# Side-chain swaps in a minibinder against a PilT domain protein

The target was a PilT domain protein from Cyanophyceae.

Target sequence: MSKIYQIVVDTNVLVSGLRSNLGASYKLLSILNDRRWQVNVSTALLFEYEEILKDASKDLGLTLQEVDLAIAAICNIANFHPIFFLWRPMLKDADDEFLIDLAMKAQADFIITYNQRDLQAVERFGIQVVTPKRFLQIVGEVES

Starting binder sequence: SFYDGPRKILKSDEDLEFVLSELRKVQKAIDAWLDVKIKAFEEAGPAAAQYLKNFKARVKAFYEQAYEDVREIYAEYLRQ

Folding the sequences together gives this model.
């Protein structure tokens, strides 16, 4: 039986893939609606997608409406998880914690990100933190 | 486990009320966010509007399940 990988896509991968069509981020985004995996989102992640992509929109060559269209396309294929911060004590440093909370709730196999250093502690819970290129290698879209 | 956090928190009627209230606040925020985008696309992007309406329905179903899960966790605590 084929396993459907549960994935979480960090915002920096969206930024990279929308900035350039020459790399692994772009390739991942172009095939994101694929039966081999399931994209997972939460309220906090979607709000960050909007904030970061709209702040970067002129640099990306996108109108604000085009950013909203990209977000709508992600919503169309993603599972939603309402597990925002409420299950955990208030934390002093909330950077990246909503991404970890989502990955734990989704029982993610992968967090796909360029920020491996700040997230590597999550690997003790069976969640691999990988770049887009490494993920594409694992699933057979790019040669090792 | 994913449910370890709620089990540590839900020890009283006041805790339950707090958790449910926080879930409602977050649901209200994502609903409002979606409504703004759906309205923006209704004329110029009906496919995108439909994607967001379908997603909104899924969001609602996930929150309804979350409320039921929270109540069941508390009910389990009371039965101990």
């Amino acid at each position: 039986m084929s396993k459907i990988y549960q994935i979480v896509v960090d915002t920096n991968v969206l930024v990279s893939g929308l900035r350039s069509n020459l790399g692994a981020s772009y390739k991942l985004l172009s095939i994101l609606n694929d039966r081999r995996w399931q994209v997972n989102v939460s309220t906090a992640l979607l709000f960050e997608y909007e904030e970061i992509l709209k702040d970067a929109s002129k640099d990306l060559g996108l109108t604000l409406q085009e950013v909203d269209l990209a977000i709508a396309a992600i919503c169309n294929i993603a599972n939603f998880h309402p597990i925002f911060f409420l299950w955990r004590p208030m934390l002093k440093d909330a950077d990246d914690e909503f991404l970890i909370d989502l990955a734990m709730k989704a029982q993610a196999d992968f967090i796909i990100t360029y920020n491996q250093r700040d997230l590597q502690a999550v690997e003790r819970f069976g969640i691999q933190v990988v770049t887009p290129k490494r993920f594409l290698q694992i699933v057979g879209e790019v040669e090792s | 486990s994913f449910y370890d956090g709620p089990r540590k928190i839900l020890k009283s009627d006041e805790d339950l009320e707090f958790v449910l209230s926080e879930l409602r606040k977050v649901q209200k925020a994502i609903d409002a966010w979606l409504d703004v985008k759906i309205k923006a696309f209704e004329e110029a992007g009906p496919a995108a509007a439909q994607y967001l309406k379908n997603f909104k329905a899924r969001v609602k179903a996930f929150y309804e399940q979350a409320y039921e899960d929270v109540r069941e966790i508390y009910a389990e605590y009371l039965r101990q």

All structures and binding effects here were computed rather than measured, and may be mistaken.

1. The Y51K swap, in binder helix 3, scored below the starting design, which remained the parent. Y51 had rested against target N76. The lysine kept that contact, reached target F80 and hydrogen-bonded to the backbone of N76 and A78. However, binder L52, F55 and F62 lost their respective contacts with target C75, V41 and F80, so the new bonds may not have repaid the lost packing.

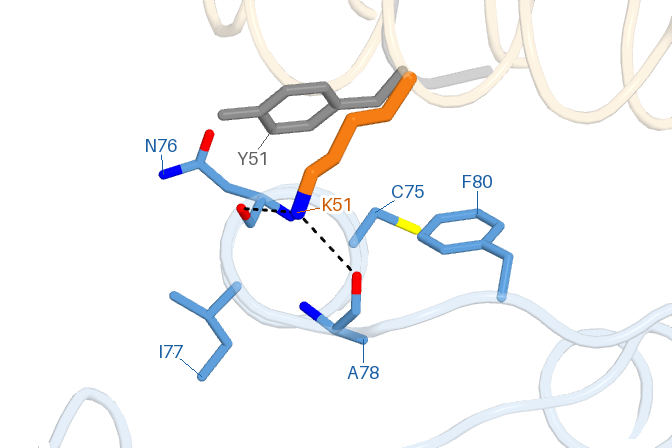
Y51K near target N76, A78 and F80, with the old binder laid onto the new pose, the old side chain gray, the new one orange and target residues blue. Each close-up shows one of several predicted models, with close polar atoms joined by dashes; the text follows the consensus of the predictions, so the two can differ.

2. In helix 1, G5M was disfavored by the calculation and dropped. The methionine packed against target W87, which the glycine had only grazed, but binder V19 lost its contact with that ring. The mutant seemed to trade an existing contact for a less useful one.

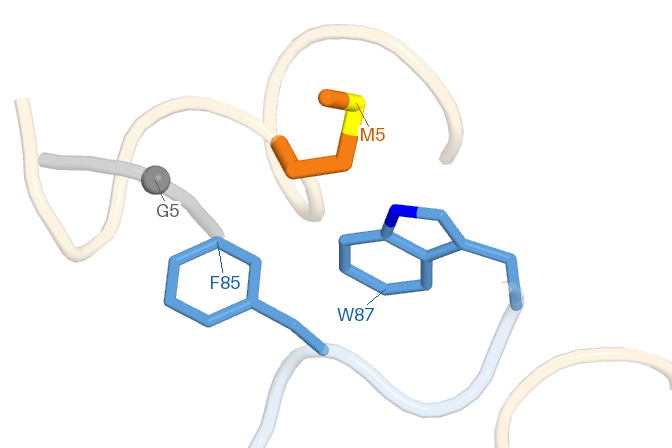
G5M beside target F85 and W87.

3. The double mutant G5Y/R58I came out far behind in the prediction and could not be placed reliably on the target. In the parent, R58 of helix 3 had hydrogen-bonded to the backbone of target C75, which an isoleucine side chain cannot do. Tyrosine also added bulk near target W87, so this mutant alone could not separate the swaps.

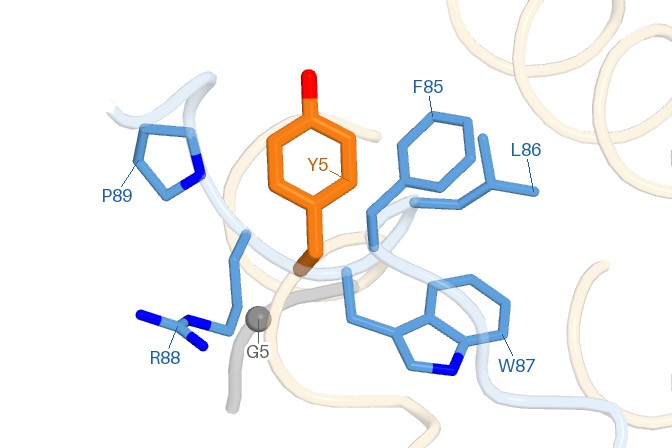
G5Y near target F85, W87 and R88, with the mutant laid onto the parent's pose.

4. Pairing F2L with W33Y had a strongly negative predicted effect, again with no dependable pose. Binder F2 had lain against target K105. W33, in helix 2, had nestled among target L46, F47, E50 and I71 and hydrogen-bonded to E50. A smaller tyrosine might fail to supply both the broad surface and the bond, although neither swap was tested alone.

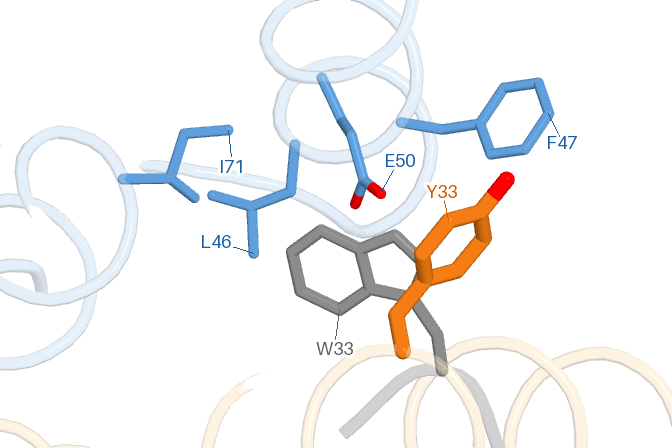
W33Y among target L46, F47, E50 and I71.

5. F2S together with A44L scored about level with the parent and was not kept. The serine only brushed target Q107, and the loop leucine, like the alanine before it, hardly reached target Q65. Binder Y3 and V70 picked up target K105 and F84, perhaps offsetting the contacts that binder P6 and F41 lost with W87 and Q65.

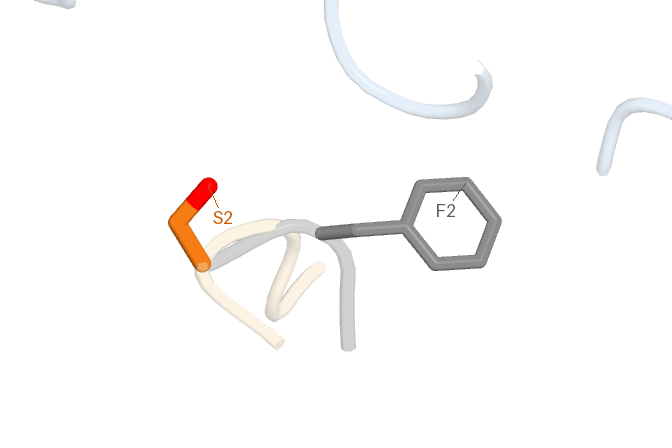
F2S, with the old binder laid onto the new pose and no target residue near enough to draw.

6. A66F, in helix 3, came out ahead in the prediction and became the parent. The alanine had scarcely reached target P82, whereas the phenylalanine lay against P82, I83, F84 and K105. Its ring probably covered a largely nonpolar patch too distant for a methyl group. Binder V19 also gained contact with target F84, and binder R58 bonded to the backbone of target N76.

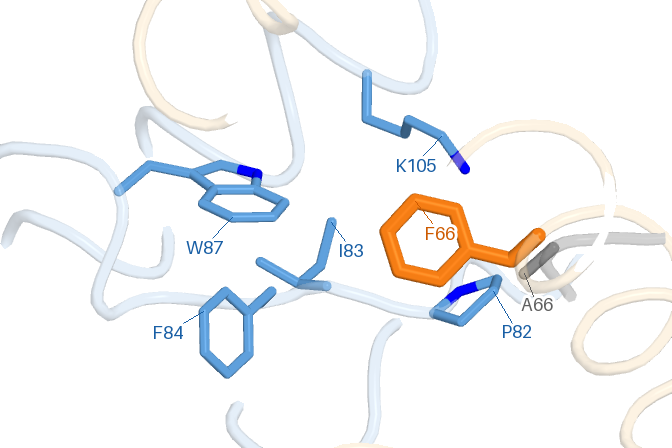
A66F with target P82, I83, F84 and K105.

7. G5Y on its own left the prediction essentially unchanged and was set aside. The tyrosine made fuller contact with target W87 than glycine had, while binder F66 lost touch with target K105. This tolerance suggested that R58I had been the damaging swap in mutant 3, though the parent had since changed.

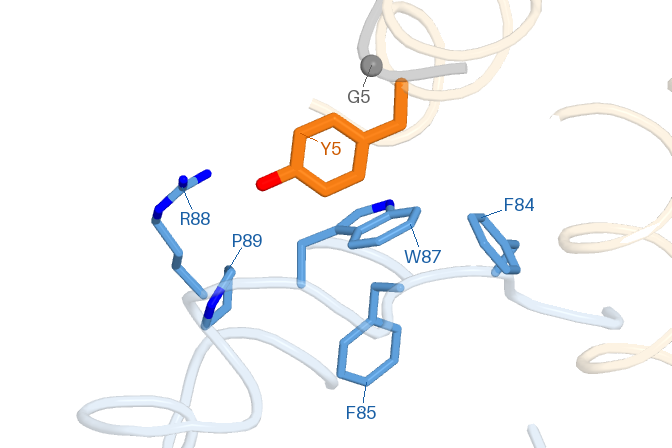
G5Y near target F84, F85 and W87.

8. The calculation disfavored F18L, in helix 2, so phenylalanine stayed. F18 had only skimmed target F84, and the leucine made no lasting contact. The cost may have been indirect: binder F2 shifted from target I83 and W87 to F84, and binder R58 lost its bond to the target's N76 backbone.

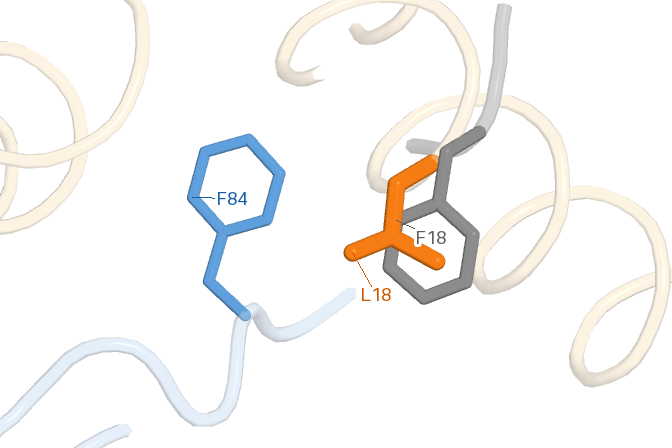
F18L beside target F84.

9. For A29L, also in helix 2, the predicted effect was neutral, and the parent was retained. The alanine had sat against target F47, yet the larger leucine touched it only lightly. Binder F62 gained contact with target N79, with no evident net benefit.

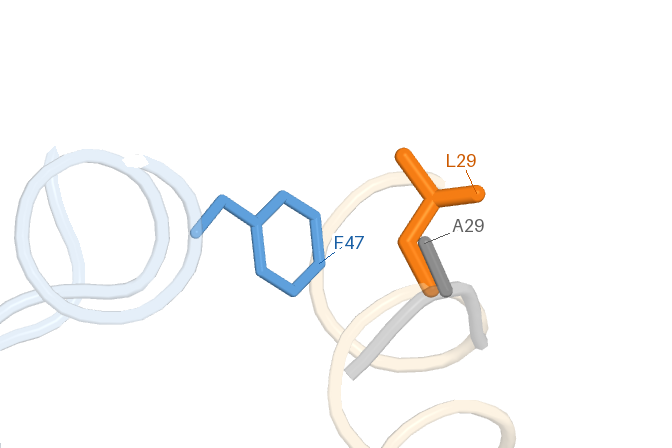
A29L beside target F47.

10. The helix 3 mutant V59L scored far below the parent. V59 had packed against F80 on a target strand, and with leucine no trustworthy pose emerged. The site may require a compact side chain, but there were no new contacts from which to confirm this.

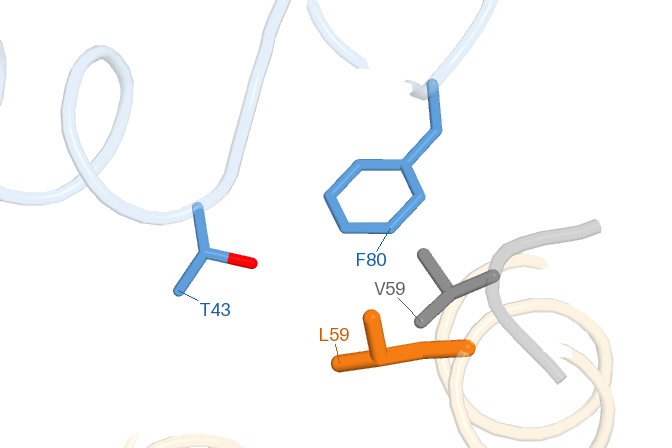
V59L near target T43 and F80.

11. P6L, in helix 1, was strongly disfavored by the calculation. The proline had leaned on target W87, while the leucine met F85 instead. Binder F2 lost target K105, binder V19 lost target F84, and binder R58 lost its bond to the N76 backbone, suggesting a disturbance well beyond the swapped residue.

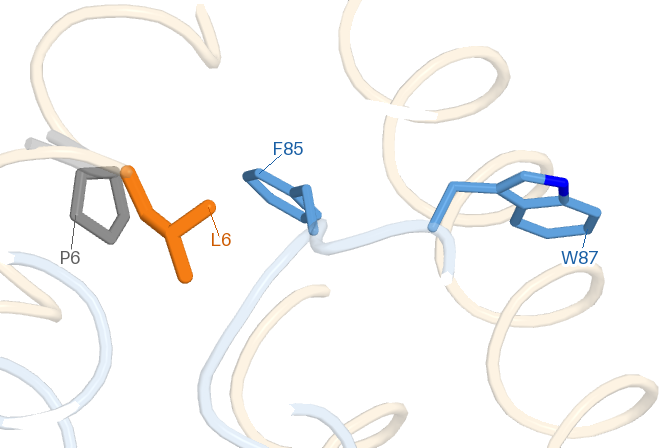
P6L with target F85 and W87.

12. The helix 1 swap D4Y came out roughly even in the prediction and was not carried forward. Neither residue held a steady contact with the target, which probably explained the indifference. Binder F2 lost contact with target I83 at no apparent cost.

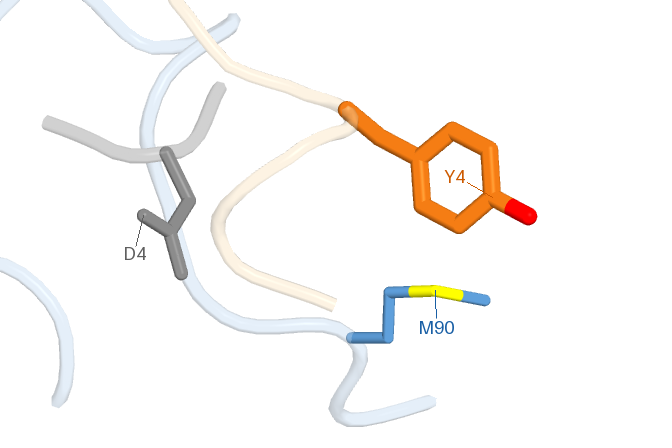
D4Y near target M90, with the old binder laid onto the new pose.

13. With P6V, the predicted effect was strongly negative. Valine gave up the proline's contact with target W87 and found no stable replacement. Binder F2 moved from target I83 and K105 to F84, which binder V19 no longer touched. As with leucine, replacing the proline in this parent appeared to unsettle the packing of helix 1 against the target.

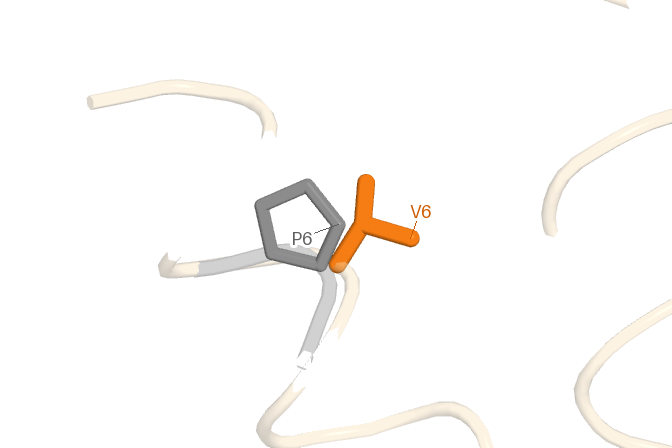
P6V, with the old binder laid onto the new pose and no target residue within drawing range.

14. A48M, in helix 3, fell far behind the parent in the prediction. Methionine pressed against target L69 and A72, which alanine had merely brushed. Meanwhile binder K37, F41 and F55 lost packing against target D68, Q65 and V41, respectively. The longer side chain may have wedged the neighboring surfaces apart.

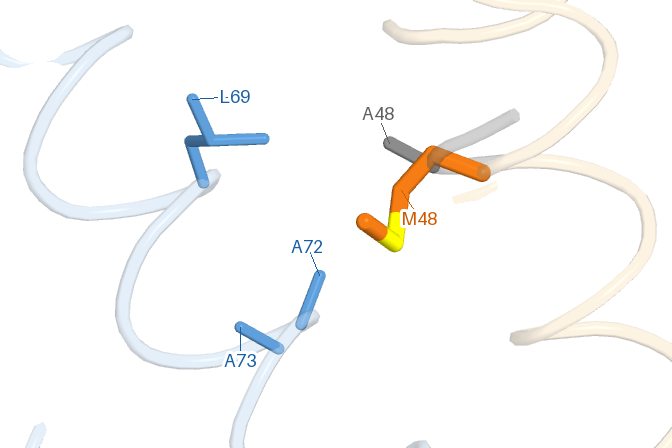
A48M beside target L69, A72 and A73.

15. F2Y, in helix 1, was favored by the calculation and joined A66F in the parent. The phenylalanine had contacted target I83, W87 and K105. Tyrosine packed against M104 and K105 and hydrogen-bonded to the backbone of target F84. Its hydroxyl plausibly added a polar anchor while the ring continued to supply packing.

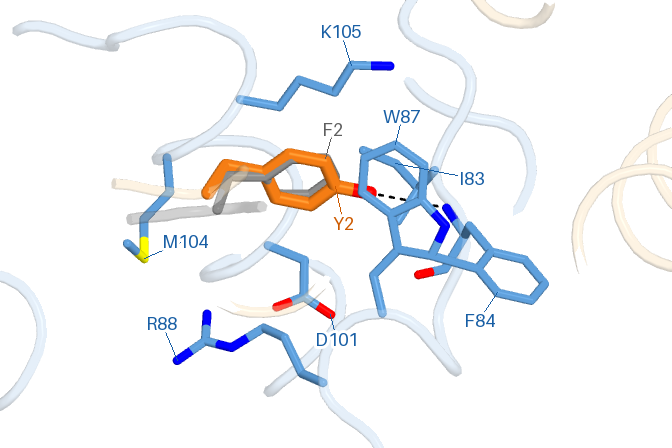
F2Y among target I83, F84, W87, M104 and K105.

16. The combination of P6V and F62A scored above the parent, and both swaps were kept. Where proline had met target W87, valine just grazed L86. In helix 3, alanine retained the phenylalanine's contact with target P82 but not F80. Binder Y2 gained target L86 and binder F18 gained target F84, while binder I9 and F66 lost W87 and F84, respectively. Since P6V had been strongly disfavored earlier, Y2, A62 or both may have allowed a different fit along this target loop. F62A was never tested alone, so neither swap could be credited.

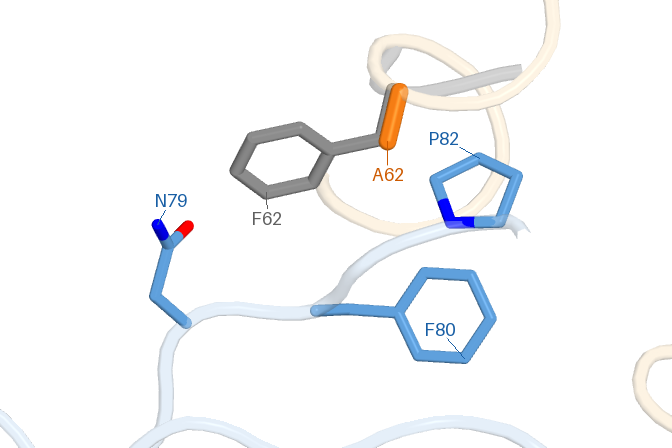
F62A near target N79, F80 and P82.

The best design was mutant 16, which carried F2Y, P6V, F62A and A66F. It came out far ahead of the starting binder in the prediction, with a confidently modelled interface.

Final binder sequence: SYYDGVRKILKSDEDLEFVLSELRKVQKAIDAWLDVKIKAFEEAGPAAAQYLKNFKARVKAAYEQFYEDVREIYAEYLRQ

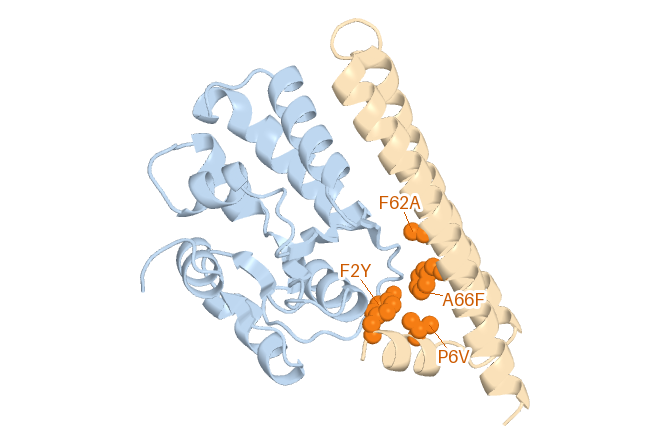
The final complex, with the target pale blue, the binder pale orange and side chains that differ from the start shown as orange spheres.

Against this target, the predictions favored a broad nonpolar face with a few polar anchors. The clearest gains came from a phenylalanine at binder position 66, beside target P82 and K105, and a tyrosine at position 2, which both packed and bonded to the target's F84 backbone. In the final model, binder I9, F18, V19, E22 and L23 gathered around that same target residue.

The rest of the modelled interface was largely inherited. Binder W33 supplied a large ring against target L46, F47 and I71 and a hydrogen bond to E50. Binder F41 covered target Q65, D68 and L69, while aromatic F55 and Y63 and compact V59 met target F80. Binder K37 offered a positive charge to target E50 and D68, and binder R58 donated hydrogen bonds to the target backbone at C75, N76 and A78. Most of these positions were never varied alone, so their preferences remained inferences.

The predictions favored keeping binder Y51 and F18, and avoiding methionine at positions 5 and 48 and leucine at 59. Extra bulk at 4 or 29 brought nothing, and replacing P6 was favored only alongside Y2 and A62. Throughout, a new local contact was a poor guide to predicted binding unless weighed against what changed elsewhere.